# A nanobody against an archaeal DUF1844 protein

## The starting design and its footprint

The starting design is a nanobody, a single antibody variable domain of 125 residues, modelled against an archaeal DUF1844 domain-containing protein. The structures and binding effects described here all come from computation rather than experiment.

Target sequence: MFQDKETETFFTVVHMFQRSAMANLGLLEHPEGGLKFNFSEAKDIIDILRMLQNKTQGNLDASAEAMLKGVISELQMQFMQGPKRKKRMEEEEANMQNVRQTFENPRQAPVEDVSSEE

Starting nanobody: DVQLVESGGGLVNPGGSLRLSCAASGRTFSIFSMGWFRQAPGKEREFVVAISRDGTTLDAVSLEGRFTISRDNAKNTVYLQINSLRPEDTAVYYCASTLLFLGTGSFAAKFVDYWGQGTLVTVSS

Structure prediction before any mutation:
């Protein structure tokens, strides 16, 4: 619950950037379709949110400050996990392509087992 | 894309209990806070209860603790236990998800990222 309308409006903006960052980290469907990774864009968005945190220091109540800190911390964690998430998705896509080739062209069976260990 | 599908609604006698389920599709259930809203005929959709990613719950005070939320991250499922049902609990119940962190904040409809299609609960007289 936000104490005033300006704080609520501020978190509308924060939420929009949160969604955009997640969409560039393969966690939400991207506006252009599918799951996509753009780590440079995700980092830029996280930097924007950190700038907003710095510029609003002392002007948000404790609950709002904690909420903004939580959003930034979650995005930083997801950013750090992004390369591993991308690698796993690429392996899954490659496995699906091998299964499809087996059905469509049985004489060319894939040889690679799916590896989930890292 | 996340899809939320509610189930477990139906006709129930006053004083009874009902358990609703919300199954979430997709790989990202764990990044969402989850909640339940309801909409009675002719009324605005209202907040019922929410649960954060870490299991912290937030209840609408007017519901007197009759509504309990839980989540099972292994099954990508959220549950709503409704006890001591009353005719005024008759509504369509909606599952909702949001990326906005709810540890000490609020769960408002404007911040919902995904809605389910709803499940009807009817409490007969």
């Amino acid at each position: 619950m936000f104490q005033d309308k300006e704080t609520e409006t501020f978190f509308t903006v924060v939420h929009m950037f949160q969604r955009s960052a997640m969409a560039n980290l393969g966690l939400l469907e991207h506006p252009e379709g599918g799951l996509k990774f753009n780590f440079s864009e995700a980092k830029d968005i996280i930097d924007i949110l950190r700038m907003l945190q710095n510029k609003t220091q002392g002007n948000l109540d404790a609950s709002a400050e904690a909420m903004l800190k939580g959003v930034i911390s979650e995005l930083q964690m997801q950013f750090m996990q992004g390369p591993k998430r991308k690698k796993r998705m690429e392996e899954e896509e490659a496995n699906m392509q091998n299964v499809r080739q087996t059905f469509e062209n049985p004489r060319q069976a894939p040889v690679e087992d799916v590896s989930s260990e890292e | 894309d996340v899809q939320l599908v509610e189930s477990g609604g139906g006709l129930v006698n006053p004083g009874g209990s009902l358990r609703l389920s919300c199954a979430a599709s997709g790989r990202t259930f764990s990044i969402f806070s989850m909640g339940w809203f309801r909409q009675a005929p002719g009324k605005e959709r209202e907040f019922v209860v929410a649960i954060s990613r870490d299991g912290t719950t937030l209840d609408a005070v007017s519901l007197e603790g009759r509504f309990t939320i839980s989540r099972d991250n292994a099954k990508n499922t959220v549950y709503l236990q409704i006890n001591s049902l009353r005719p005024e609990d008759t509504a369509v119940y909606y599952c909702a998800s949001t990326l906005l962190f709810l540890g000490t904040g609020s769960f408002a409809a404007k911040f919902v990222d995904y809605w389910g299609q709803g499940t009807l609960v009817t409490v007969s007289s």

Residues are numbered sequentially along each chain, not by an antibody numbering scheme. The nanobody meets the target mainly through its third binding loop, CDR3. There, F111 lies against target F2, E8, F11, T12 and H15, while L100 touches target F11 and M67. Binder L99 rests on target Q18, R19, M22 and L28, with a backbone hydrogen bond to Q18. Binder D113 forms a hydrogen bond with target H15 and a salt bridge with R19.

In CDR1, T28 and F32 touch target L27 and L28 respectively, and R27 pairs with target E92. CDR2 supplies a salt bridge from R53 to target E74. Each mutant is made from the best design so far, the incumbent, and is compared with it.

## CDR3 and the helical face around H15

If F111L is tested, it should come out behind the incumbent, here the starting design. Leucine keeps contact with target T12 and H15 but no longer reaches F2, E8 or F11, and binder K110 picks up a contact with T12. Leucine is hydrophobic but smaller than phenylalanine and has no flat ring, so it probably covers too little of this partly aromatic patch.

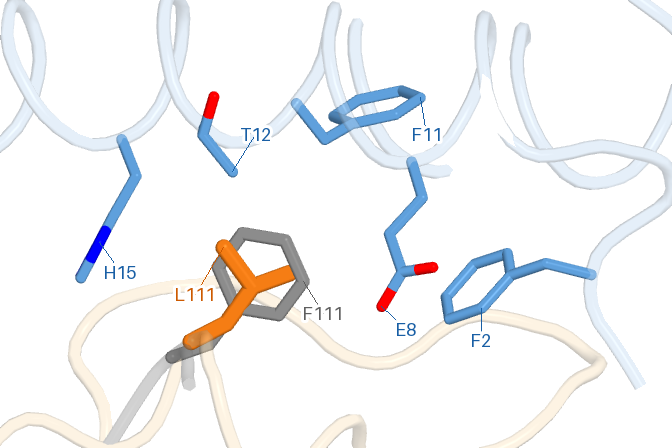
F111L beside target F2, E8, F11, T12 and H15, with the old side chain in gray, the new one in orange and the target's residues in blue. The close-ups each come from a single predicted structure, whose polar contacts are dashed; the discussion ignores those that don't recur across predictions.

With S106L and F111A in place, both in CDR3, the target is predicted to be engaged far worse than by the incumbent. The mutant has no reliable bound pose. Leucine lacks the hydroxyl that serine can offer to the backbone of target M1, where S106 makes a hydrogen bond, and alanine reduces the ring at 111 to a methyl group. Either loss could matter.

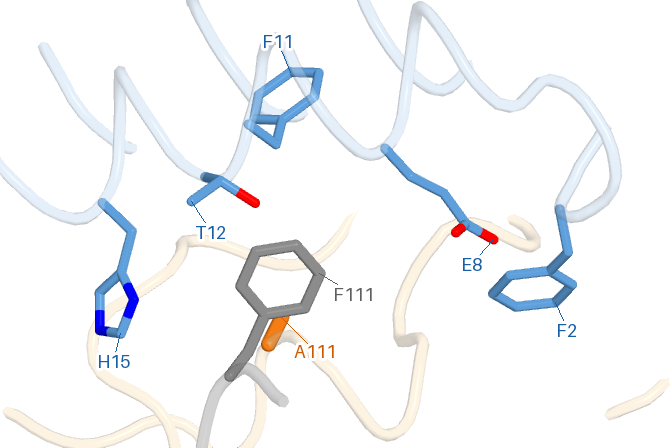
F111A with target F2, E8, F11, T12 and H15.

For the mutant combining R27Q in CDR1 with D113P in CDR3, predicted binding is much weaker, and its placement on the target is uncertain. Glutamine lacks the charge that paired binder R27 with target E92. Proline cannot reproduce the polar bonds from D113 to target H15 and R19, and it also constrains the backbone. Both salt bridges are removed together, so their separate worth is unknown.

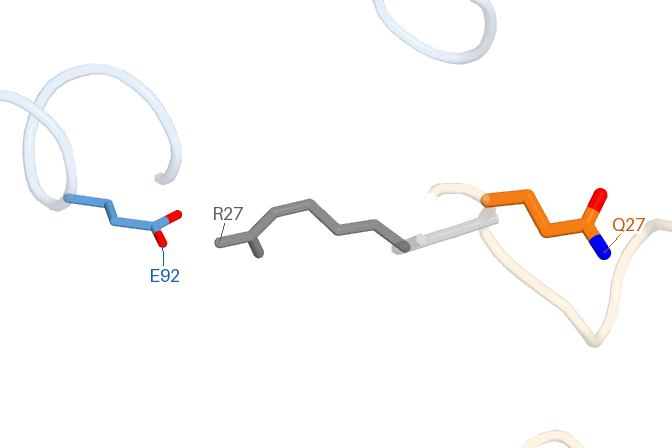
R27Q and target E92, with the mutant laid onto the earlier design's pose.

F111W should come out behind the incumbent. Tryptophan still touches target F2 and F11, reaches M67 and makes a backbone hydrogen bond to H15, but it gives up the packing against E8, T12 and H15. Elsewhere, binder R53 settles against target E74. Aromatic character alone is evidently insufficient: the larger ring system seems to need a different seat from the one phenylalanine occupies.

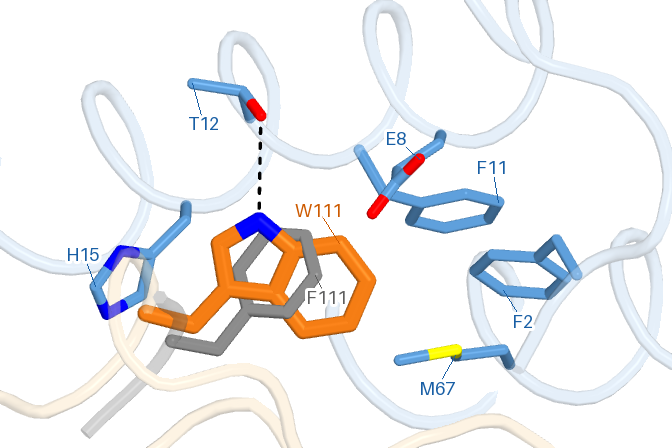
F111W with target F2, E8, F11, T12, H15 and M67.

With S106G and D113N, the nanobody is expected to engage the target far less well, and no dependable pose emerges. Glycine removes the side chain that met target M1 and makes the loop more flexible. Asparagine keeps roughly the shape of aspartate but cannot form its salt bridge with target R19. The result is consistent with a need for charge at 113, although the mutation at 106 could also be responsible.

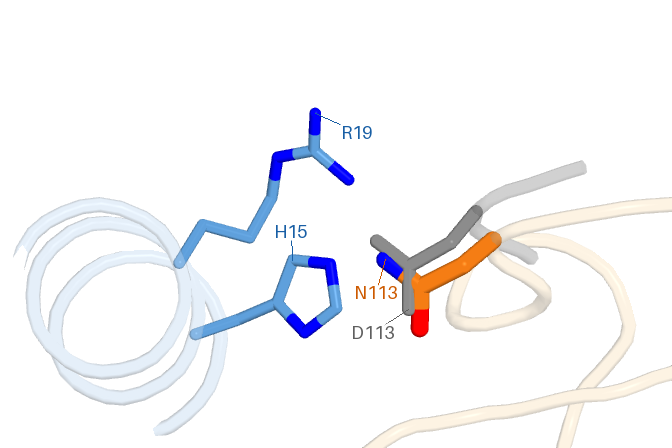
D113N with target H15 and R19.

For the K110Y mutant, the interface is predicted to bind far worse. Binder K110 lies against target E8 but also close to the like charge of K5. Tyrosine removes that potential repulsion, yet it touches T12 in place of E8, and framework residue D1 loses its backbone hydrogen bond to target E29. A flexible, positive side chain may suit the acidic E8 better than a rigid ring does, though these contacts do not fully explain so large a drop.

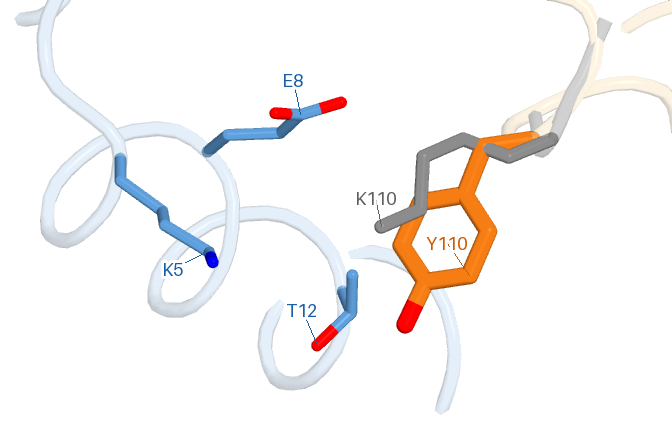
K110Y with target K5, E8 and T12.

If F111I is tested, it should fall far behind the incumbent. No trustworthy pose shows what becomes of the contacts around target F11 and H15. Isoleucine has the same mass as leucine, which was less costly here, but it branches next to the backbone. That shape may compound the loss of the ring by fitting the site or the loop poorly.

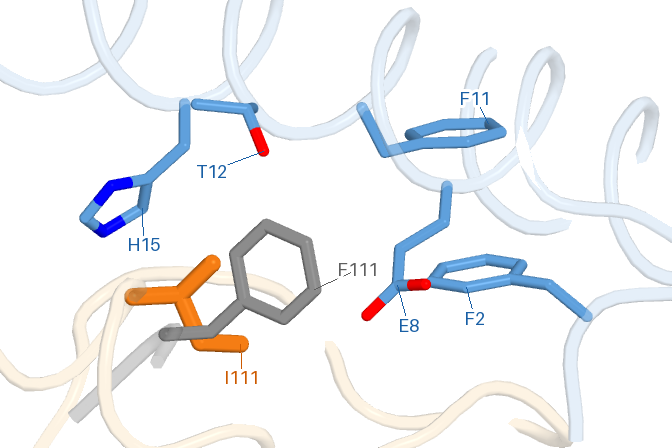
F111I with target F2, E8, F11, T12 and H15.

With G105F and K110T together in CDR3, modelled engagement is poorer than the incumbent's. Binder G105 only grazed target M1, S63 and M67, and the phenylalanine finds no lasting contact despite its bulk. Threonine, short and uncharged, merely brushes the E8 against which lysine lay. Binder R53 gains packing on target E74. The outcome agrees with a preference for lysine at 110, but replacing a flexible glycine may carry its own cost.

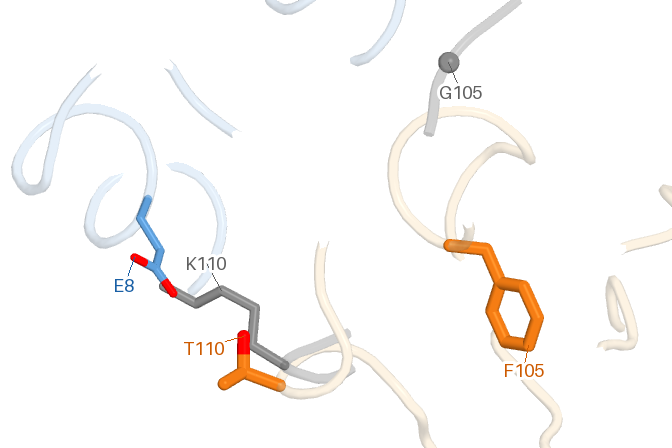
G105F and K110T with target E8, the old binder laid onto the new pose.

For the CDR3 mutant carrying T98V and F111G, computed binding is far weaker, and the complex cannot be placed with confidence. Binder T98 makes only glancing contact with target H15, and valine swaps its hydroxyl for a methyl group. Glycine removes the whole side chain at 111. The other mutations at 111 make this the likelier cause, although the pair does not isolate it. The starting design remains the incumbent.

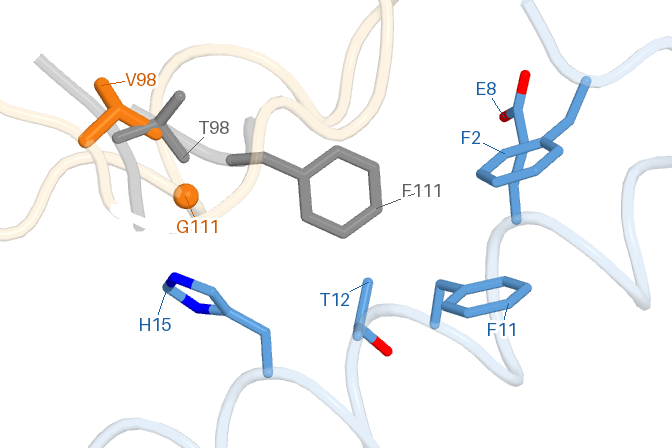
F111G and T98V with target F2, E8, F11, T12 and H15.

## CDR2 and the surface from S63 to E74

R53K, in CDR2, should come out ahead of the incumbent. Lysine forms a salt bridge with target E74, just as arginine did, so the contacts do not explain the gain. Its slimmer side chain and more compact charged group may simply be easier to accommodate beside the glutamate. R53K is carried forward, and this mutant becomes the incumbent.

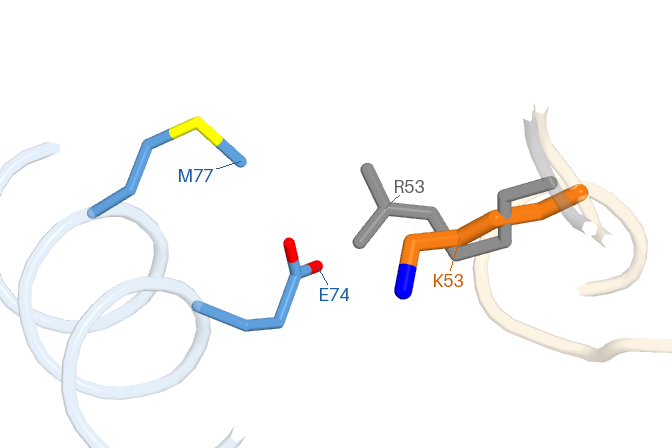
R53K with target E74 and M77.

With T104P added in CDR3, the target is predicted to be engaged about as well as by the incumbent. Threonine had no consistent partner, whereas proline rests on target S63. Binder I31 also gains contact with target M22, and binder F101 with G70. Against this, L100 leaves target F11 and M67, and D113 packs less closely on R19. The gains and losses appear to cancel, and the incumbent is unchanged.

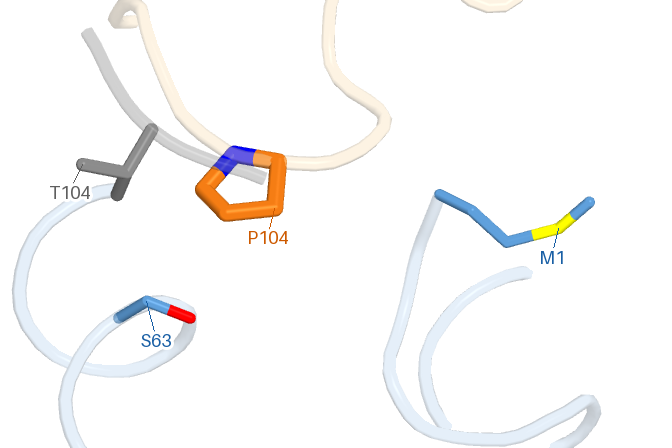
T104P with target M1 and S63, the old binder laid onto the new pose.

For the F101P mutant, the interface is predicted to bind better. The phenylalanine at this CDR3 position had no stable hold on the target, but proline sits against M67, G70 and V71. The gain comes even though binder L100 loses target F11 and M67, and binder I31 loses target L27. A glycine leaves a shallow spot on a helix surface, and the compact proline ring plausibly fits there while also stiffening the loop. F101P joins R53K in the new incumbent.

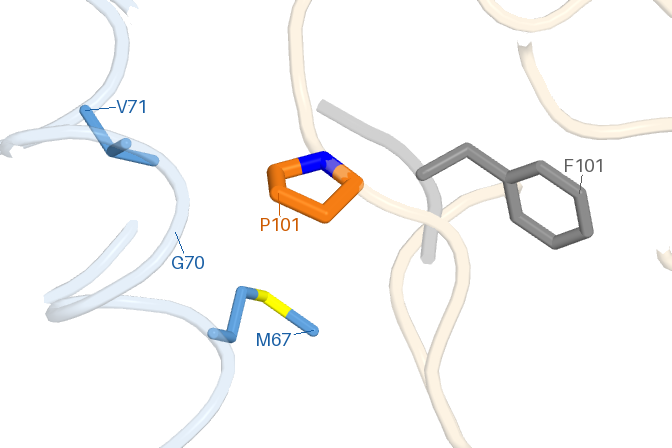
F101P with target M67, G70 and V71.

## Across the CDR3 footprint and neighbouring CDR2

If F111I and D113Y are tested together, the mutant should come out far behind the incumbent, and its pose is unresolved. Isoleucine again removes the ring that faces target F11 and H15, while tyrosine replaces the charged partner of target R19 with a bulky neutral group. F111I alone was already very damaging in the starting design, so little can be concluded about D113Y.

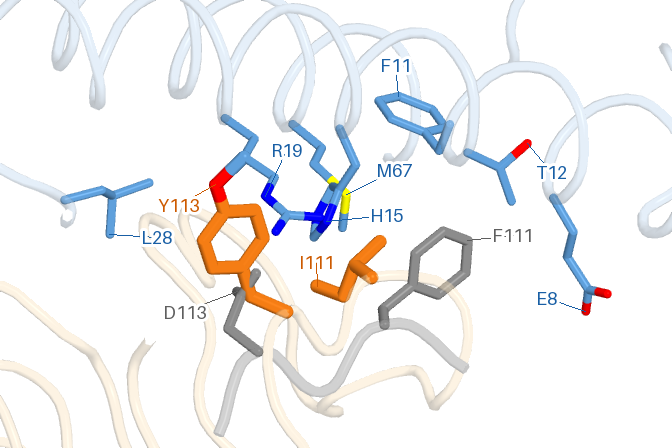
F111I and D113Y with target E8, F11, T12, H15, R19, L28 and M67.

With T56R in CDR2 and T104P in CDR3, the target is expected to be engaged better than by the incumbent. Neither threonine nor arginine at 56 keeps up a contact with the target. At 104, threonine touches target M1 in this incumbent, and proline instead meets S63. T104P made little difference earlier, so it may work better beside P101, or R56 may act indirectly, perhaps through its charge. Neither can be credited alone, and both are carried into the new incumbent.

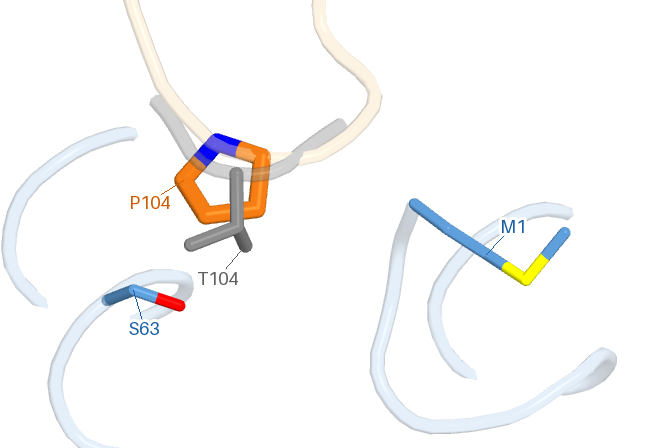
T104P with target M1 and S63.

For the P101I mutant, predicted binding is much poorer. Isoleucine keeps contact with target G70 but loses M67 and V71. New interactions elsewhere do not compensate: binder T28 hydrogen-bonds to the backbone of target L27, F32 touches target L28, and K110 forms a salt bridge with target E8. Since both phenylalanine and isoleucine rank below proline, its compact shape and backbone constraint probably matter more here than hydrophobic bulk.

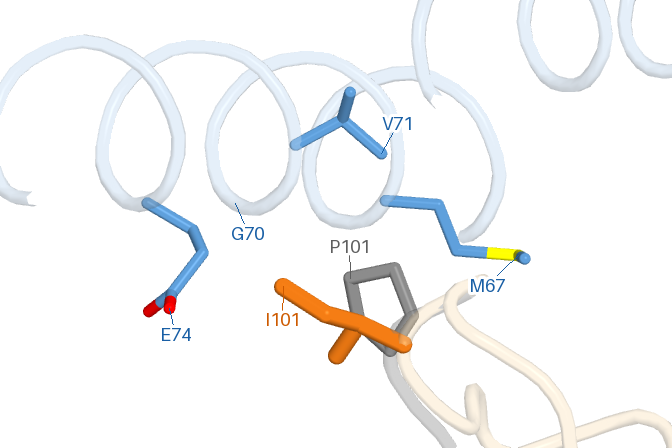
P101I with target M67, G70, V71 and E74.

L100V should come out far behind the incumbent. In this background, binder L100 lies against target H15, and valine does too, so the contacts leave the loss unexplained. Valine is shorter and branches closer to the backbone, which may loosen the fit or disturb the loop just before P101. Leucine is retained.

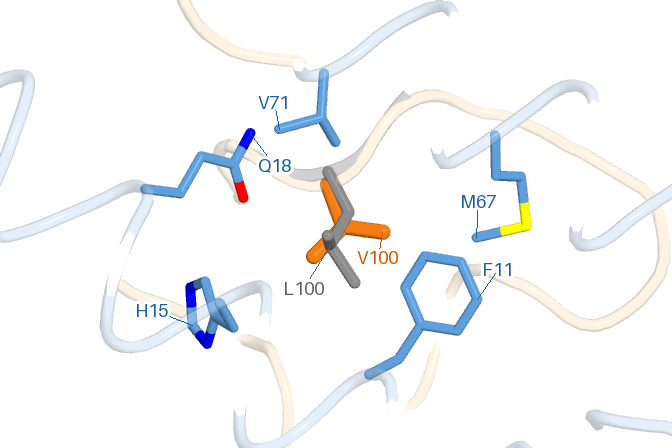
L100V with target F11, H15, Q18, M67 and V71.

## The assembled interface

The best design overall carries R53K, T56R, F101P and T104P. It is predicted to bind far better than the starting design, and its interface is modelled with confidence.

Final nanobody: DVQLVESGGGLVNPGGSLRLSCAASGRTFSIFSMGWFRQAPGKEREFVVAISKDGRTLDAVSLEGRFTISRDNAKNTVYLQINSLRPEDTAVYYCASTLLPLGPGSFAAKFVDYWGQGTLVTVSS

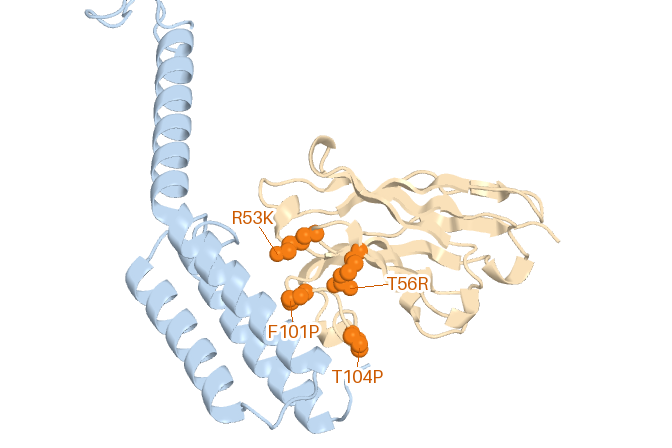
The whole final complex, with the target in pale blue, the binder in pale orange and the side chains that differ from the start as orange spheres.

The predictions favor a CDR3 that covers both the target face around H15 and the surface around M67. On the first, binder position 111 wants phenylalanine against target F2, E8, F11, T12 and H15, with leucine preferred to valine at 100 and lysine preferred to tyrosine at 110, beside target E8. Aspartate at 113 suits target H15 and R19, although it was only ever changed alongside another residue. Binder L99, never mutated, extends the contact to target Q18, R19 and M22.

On the second surface, the predictions favor proline at 101 against target M67, G70 and V71, with lysine at 53 facing target E74. Binder P104, beside target S63, and R56 are supported only as a pair. Binder S106 now touches target M67, while in CDR1, R27, T28 and I31 meet target E92, L27 and M22 respectively; the individual value of these contacts is untested.

The changes to avoid, on these predictions, are smaller or larger replacements for F111, loss of the charges at 110 and probably 113, and side chains that branch next to the backbone at 100, 101 or 111. The target appears to reward close fit and suitable loop geometry more than added hydrophobic bulk.